Variants of a minibinder against a phasin domain-containing protein

The target was a phasin domain-containing protein from Candidatus Saccharibacteria.

Target sequence: MGGINCGGGGGNVSPEFSAEYIEQLASYCKSLFDGSAKFFEANVAIEDAVMTGGDLVAAMQLLSSSEDALTSARATLGTVAALWSSVRTPEVDFGEQQKLISDAVSKVAVAHLELQTLAVSGSLQQSLWQNPALTSNFVAALESLSRTTSWQGEFAQVFAPANLVVA

Starting binder sequence: MDKIIEENLKNLDKNVRDNAGKIDPEILEEILDGFEKIKKKIDAAEDLSYIQVSNLISELYKTYFIFLDDFV

Predicted starting complex, target first:
């Protein structure tokens, strides 16, 4: 049960938007933030590996998971955009957000390749934050992710429980 | 670097507050306390390094996931 504003939950998505739209929007937001979180967790895992002399397996897995989650978010946003457009002309630039996500995936992938290169060469003797010339790809990924998650309006506002419609 | 974490905090804090009336008050208080602690760490630092920003964003997102998990 649930999804009806019986408890006085406030404004939300227009009544003509389906339960599927709400579900897909929630899924999009969770995948986007999960992908971003995994990139930052990878940064911490890299530091831990440097400090302990350990391998980079955990960090590499986190970067791959970040790329996958961001790719899933972009795909889900396409579904959100289609569902919105079936109701009315979008007020949100879904294409621009998809472009921002694609840029973030690309930047994370480049940072991932940089880490693989450092691991192979045995050159992981510097933390990511002590040599900006070596960390520029990680900074670029961080900046790109910040743009994708810094807020683009309505998407984050629909996560409140009262906005969900249970089928 | 400092602007990145500041903007992320501002945006997520706004999202939670815009939906405050729809959140369990105890959960809301936990989230806002977490954001306040992060804000104090940002304000206490003169210049944040890359890893400091990464740690703060990770902490911020863990706090925000409390809000997101309320829908599961």
């Amino acid at each position: 049960m649930g999804g009806i504003n019986c408890g006085g939950g406030g404004g939300n998505v227009s009544p003509e938007f389906s339960a599927e739209y709400i579900e897909q929007l929630a899924s999009y937001c969770k995948s986007l933030f999960d992908g971003s979180a995994k990139f930052f967790e990878a940064n911490v895992a890299i530091e831990d590996a440097v400090m302990t002399g350990g391998d980079l397996v955990a960090a590499m897995q986190l970067l791959s998971s970040s790329e996958d989650a961001l790719t899933s978010a972009r795909a889900t946003l396409g579904t959100v955009a289609a569902l919105w457009s079936s109701v009315r002309t979008p007020e949100v630039d879904f294409g621009e957000q998809q472009k921002l996500i694609s840029d973030a995936v690309s930047k994370v992938a480049v940072a991932h390749l940089e880490l693989q290169t450092l691991a192979v060469s045995g050159s992981l003797q510097q933390s990511l934050w002590q040599n900006p010339a070596l960390t520029s790809n990680f900074v670029a990924a961080l900046e790109s992710l910040s743009r994708t998650t810094s807020w683009q309006g309505e998407f984050a506002q629909v996560f409140a429980p009262a906005n969900l419609v249970v089928a | 670097m400092d602007k990145i974490i500041e903007e992320n905090l501002k945006n997520l804090d706004k999202n939670v507050r815009d939906n405050a009336g729809k959140i369990d008050p105890e959960i809301l208080e936990e989230i806002l306390d977490g954001f306040e602690k992060i804000k104090k760490k940002i304000d206490a630092a003169e210049d944040l390094s890359y890893i400091q920003v990464s740690n703060l964003i990770s902490e911020l997102y863990k706090t925000y996931f409390i809000f997101l998990d309320d829908f599961v």

Every structure here was modelled, and every statement about binding is a prediction drawn from those models, not a measurement.

My read on N15->Y was that it probably made no real difference to predicted affinity. In the binder's first helix, N15 had only grazed target A156 and Q157, whereas the longer tyrosine hydrogen-bonded to the backbone of target A160. Binder S54 and L68 also picked up target F40 and K30, respectively. These additions brought no clear benefit, so the starting design remained the template, the best design so far and the base for the next variant.

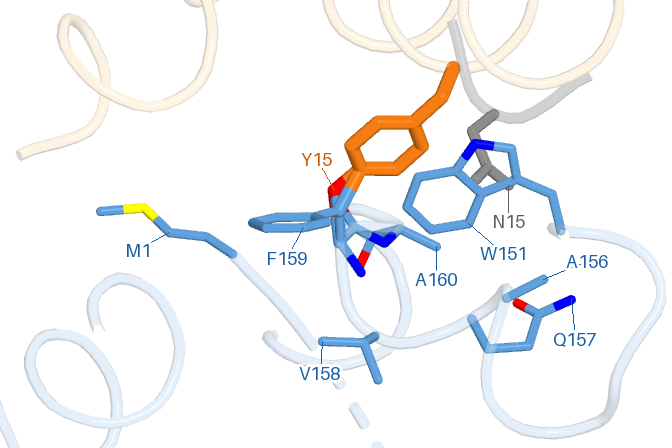
N15->Y near target A156, Q157 and A160, with the old side chain in gray, the new one in orange and target residues in blue. Here and below, any dashes link polar atoms that lie close in one sampled model; the text goes by what most predictions agree on, which may be fewer bonds.

Next came N11->H, which tended to leave predicted binding alone. Binder N11, also in the first helix, had lain just within reach of target S150. The histidine ring rested against target Q152 and hydrogen-bonded to it. A polar contact may only repay the cost of displacing water, which could explain the level result. The change was not kept.

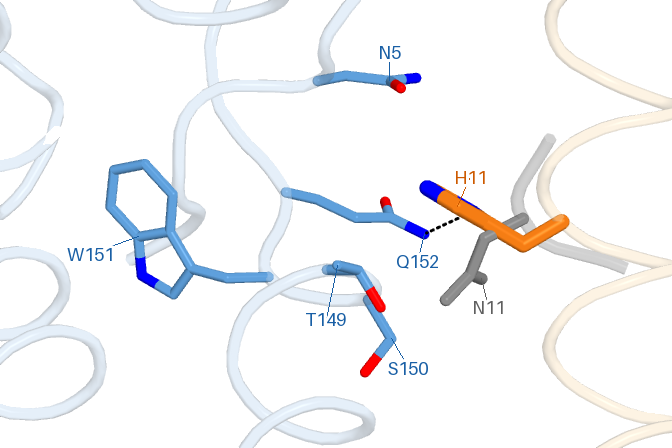
N11->H beside target S150, W151 and Q152.

Once Y50->L was introduced, the binder was predicted to be neither tighter nor weaker. Y50, in the binder's third helix, had hydrogen-bonded to target N43 and nestled among target W129, F138, V139 and L142. Leucine held on to W129 and V139 only, suggesting that a smaller hydrophobic group was enough for this patch. The template kept Y50.

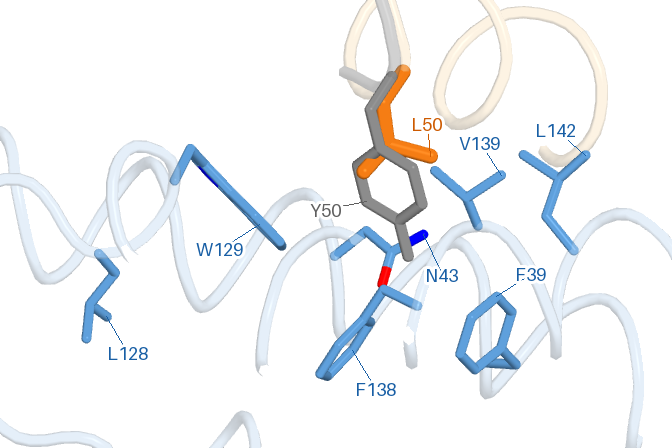
Y50->L among target N43, W129, F138, V139 and L142.

I read I4->E/K22->N as a probable loss in predicted affinity. Binder I4, in the first helix, had leaned on target L142, while binder K22, in a loop, had lain against target A162 and hydrogen-bonded to N163. The variant could not be placed reliably on the target, so its contacts were unknown. A charge beside leucine or a shorter reach from the loop might have hurt, but neither change was tested alone. Both were dropped.

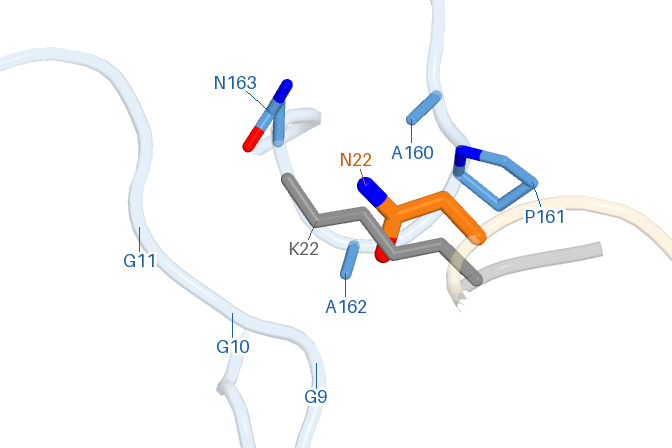
K22->N near target A162 and N163, with the variant laid onto the template's pose.

The next variant was N11->F/F65->M, which improved predicted binding by a large margin. Where binder N11 had scarcely met target S150, phenylalanine settled against both S150 and target M1. In the third helix, binder F65 had contacted target F33 and A37, and methionine kept F33 while trading A37 for D34. The binder shifted, and its S54 met target F40. More buried surface at 11 and a more flexible fit at 65 were both plausible causes, but their shares could not be separated. This variant became the template.

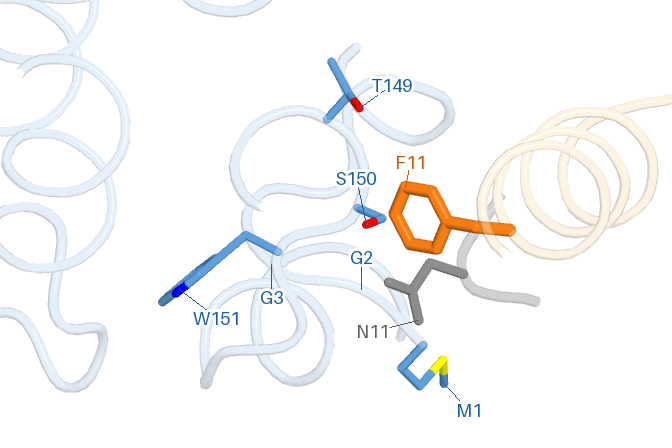
N11->F beside target M1, S150 and W151.

With N55->K in place, the design became a tighter binder in the model. N55, in the binder's third helix, had only brushed target V44, and lysine lay against it, probably because its long hydrocarbon stem could cover the valine while its charge stayed in water. Binder Y50 and I51 also gained target L128, while binder F11 let go of target S150. K55 was carried forward.

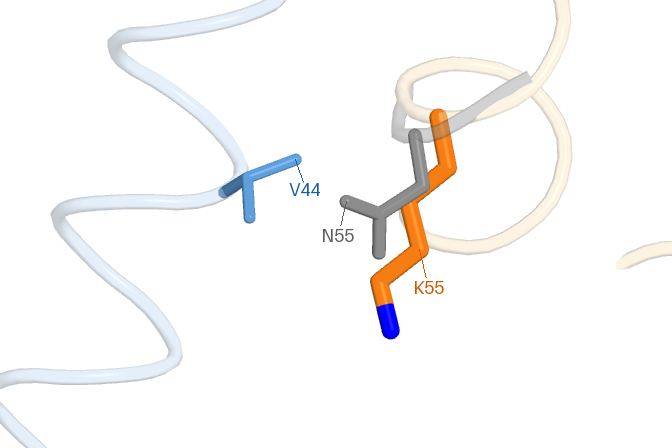
N55->K next to target V44.

My read on Y61->L was a large loss in predicted affinity. Binder Y61, midway along the third helix, had sat among target F33, S36, A37, F40 and T149, with a hydrogen bond to T149. Leucine kept the rest but lost T149 entirely. The binder moved, its F11 meeting target S150 and W151 as its Y50 and I51 left target L128. The site seemed to need tyrosine's reach and perhaps its hydroxyl, beyond simple hydrophobicity. The template was unchanged.

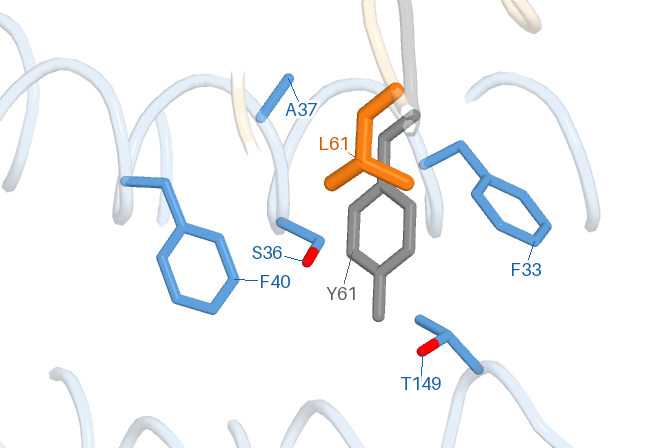
Y61->L among target F33, S36, A37, F40 and T149.

Then came Y64->V, which sharply worsened predicted binding. Binder Y64, a turn further along the same helix, had rested on target F33. No trustworthy placement emerged for the variant, so any explanation was tentative. Valine may have been too short to cover F33, and its branching near the backbone is also unfavorable in a helix. Y64 stayed.

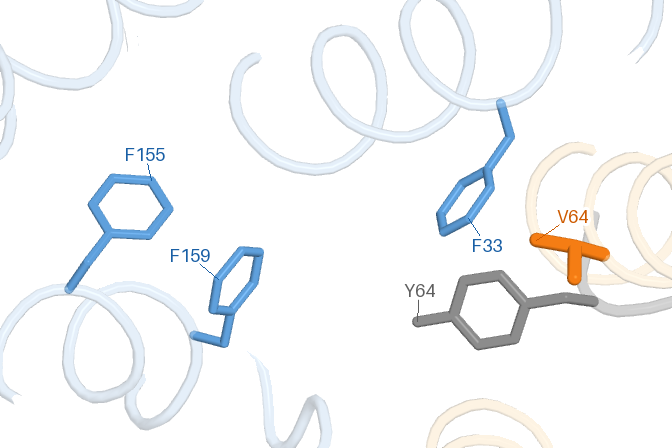
Y64->V near target F33, F155 and F159.

Once F67->V was introduced, the binder was predicted to be much weaker. Neither side chain at this third-helix position made lasting contact with the target. Binder Y50 and I51 lost target L128, but the contacts did not readily explain so large a drop. The phenylalanine may have supported the binder's own fold, and it was retained.

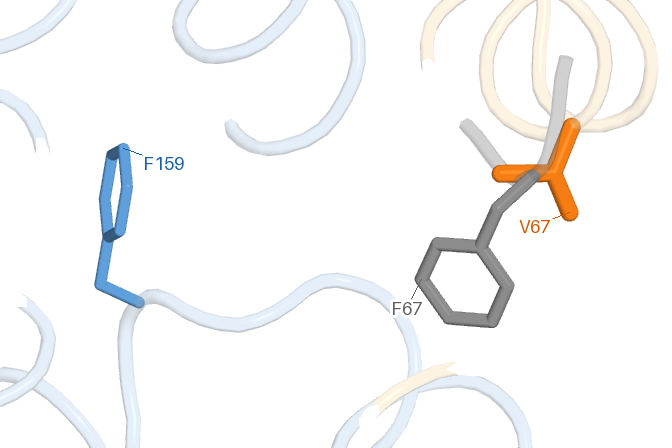
F67->V with target F159.

I read F71->E as a probable loss in computed affinity. Binder F71, at the end of the third helix, had no stable target partner in this template. Glutamate lay against target G3 and I4 and hydrogen-bonded to the backbone of target N5, and binder N15 reached target G7. However, binder N8 lost its hydrogen bond to target T149, and binder Y50 and I51 lost target L128. Contacts with this glycine-rich, presumably flexible stretch may have been a poor exchange. The change was set aside.

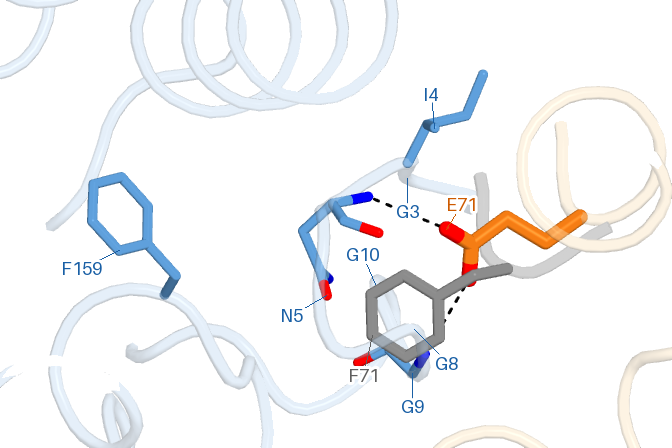
F71->E with target G3, I4, N5 and F159.

Next was V53->W/F71->V, which tended to worsen modelled binding. Binder V53, in the third helix, had skimmed target L142, yet the larger tryptophan found no consistent contact. Valine at 71 only grazed target V165. The pose changed, parting binder I4 from target L142 and binder Y50 from target L128. Either the added bulk at 53 or the missing ring at 71 could have been responsible, and neither change was kept.

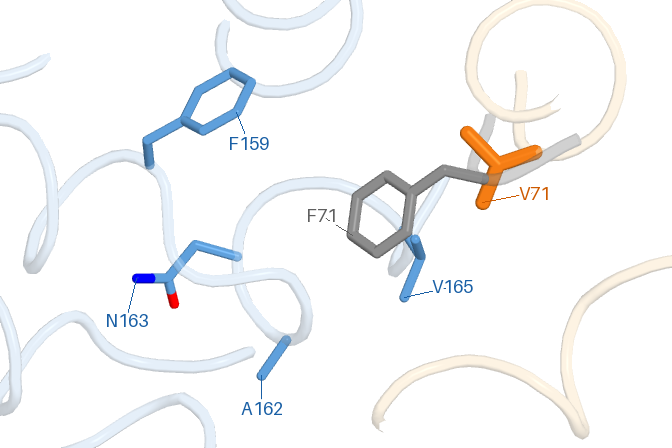
F71->V near target F159, A162, N163 and V165.

After Y61->N, the design became a far weaker binder in the model. Asparagine still touched target F33 and made a hydrogen bond to target S36, but gave up A37, F40 and T149. Binder F11 regained target S150, and binder I51 lost target L128. Taken with the leucine variant, this suggested that neither a smaller hydrophobic group nor a short polar one could replace a ring spanning the site. The template kept Y61.

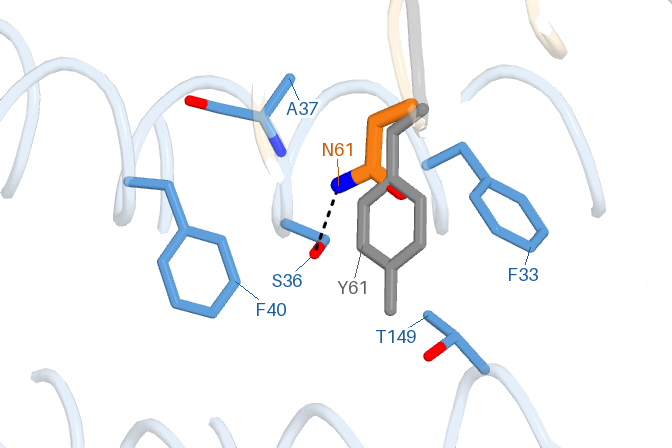
Y61->N among target F33, S36, A37, F40 and T149.

My read on S58->V was a probable gain in predicted affinity. Binder S58, in the third helix, had touched target F40, and valine extended that contact to target E41. Its methyl groups likely suited the aromatic ring and the glutamate's stem better than a hydroxyl did. The binder resettled, with its F11 on target W151, its S54 no longer pressed against target N43, and its Y50 and I51 away from target L128, which thus appeared dispensable. V58 joined the template.

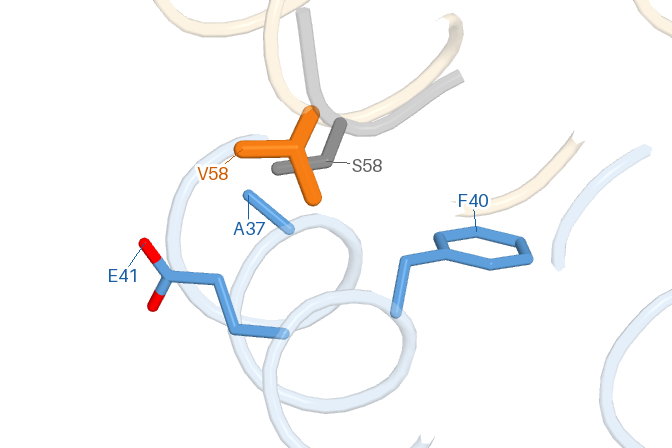
S58->V beside target A37, F40 and E41.

Then came M65->H, which greatly worsened predicted binding. Binder M65 had lain across target F33 and D34, whereas histidine made only glancing contact with target K30. The pose shifted, and binder V72 came off target A26. A rigid, polar ring was probably a poor cover for F33. The change was dropped.

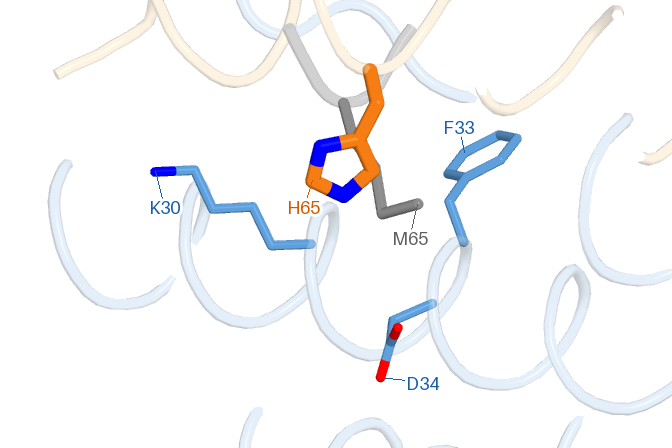
M65->H near target K30, F33 and D34.

Once M65->L was introduced, the binder was expected to bind about as tightly as the template. Leucine kept target F33 and exchanged target D34 for K30. Set beside histidine, this suggested that nonpolar contact with F33 mattered more than which neighbor was also touched. M65 remained in the template.

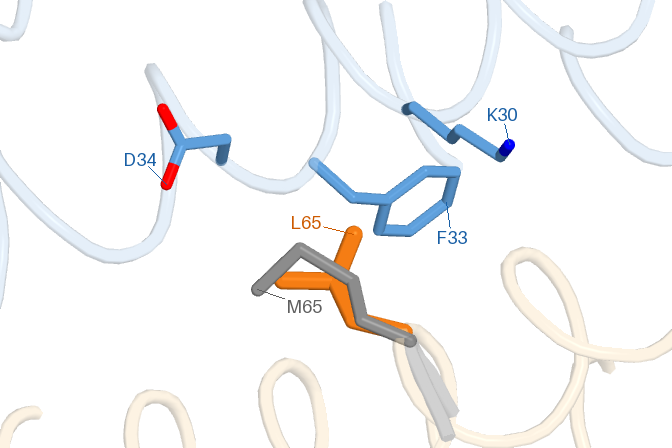
M65->L near target K30, F33 and D34.

I read V72->F as a probable gain in computed affinity. At the binder's C-terminus, just past the third helix, valine had reached only target A26. Phenylalanine spread over target I22, L25, A26, C29 and F159, apparently filling a hydrophobic patch too broad for valine. Elsewhere, binder N8 gained a hydrogen bond to target S150, binder F11 met target Q152, and binder K22 settled against target N163. F72 was carried forward.

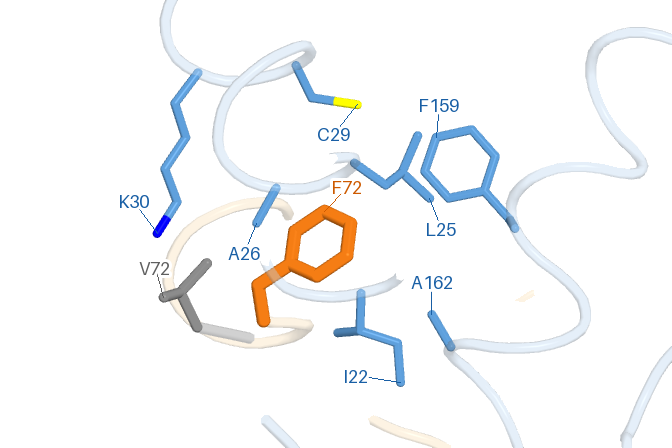
V72->F among target I22, L25, A26, C29 and F159.

Next came M1->T, which tended to weaken predicted binding. The binder's N-terminal methionine had covered target V139 and L142, while threonine scarcely reached L142. The shorter, more polar side chain probably left that hydrophobic surface exposed. The template kept M1.

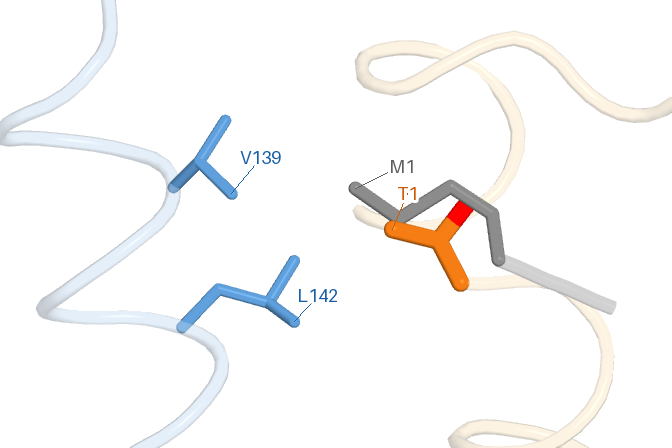
M1->T beside target V139 and L142.

The best design overall carried N11->F/N55->K/S58->V/F65->M/V72->F. It ranked far above the starting design in predicted binding, and its interface was modelled with confidence.

Final binder sequence: MDKIIEENLKFLDKNVRDNAGKIDPEILEEILDGFEKIKKKIDAAEDLSYIQVSKLIVELYKTYMIFLDDFF

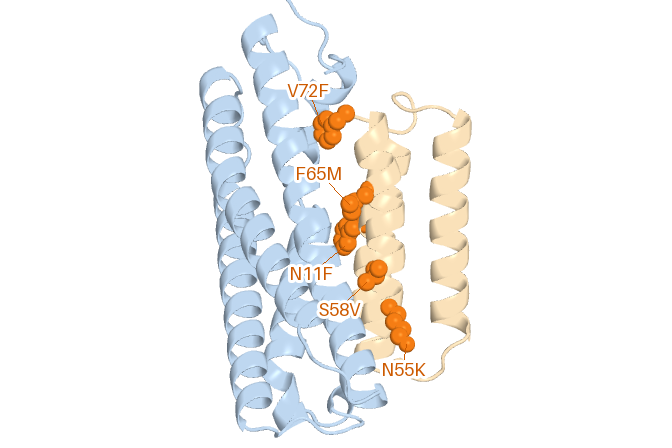
The whole final complex, with the target in pale blue, the binder in pale orange and the side chains that differ from the start as orange spheres.

The predictions favored a binder whose third helix laid aromatic and other nonpolar side chains along the target's helical surface around F33 and F40. At the center they favored tyrosine at binder 61, spanning from target F33 to a hydrogen bond with T149, with tyrosine at 64 and methionine or leucine at 65 also against target F33. Nearby, valine at 58 on target F40 and E41 and lysine at 55 on target V44 outranked short polar residues. The binder's ends did better with long or large hydrophobic side chains: methionine at 1 on target V139 and L142, and phenylalanine at 72 in the patch around target L25 and F159. Binder position 50 accepted tyrosine or leucine, and phenylalanine at 11 was favored, though its gain was seen only together with the change at 65.

The predictions went against smaller side chains at binder 61 and 64, histidine at 65, threonine at 1, and the pairs I4->E/K22->N and V53->W/F71->V. They also favored keeping binder F67 and F71, even in a template where neither steadily touched the target. New hydrogen bonds from binder 11 or 15 brought no clear predicted gain, whereas each single change that did improve the ranking placed more nonpolar surface against the target.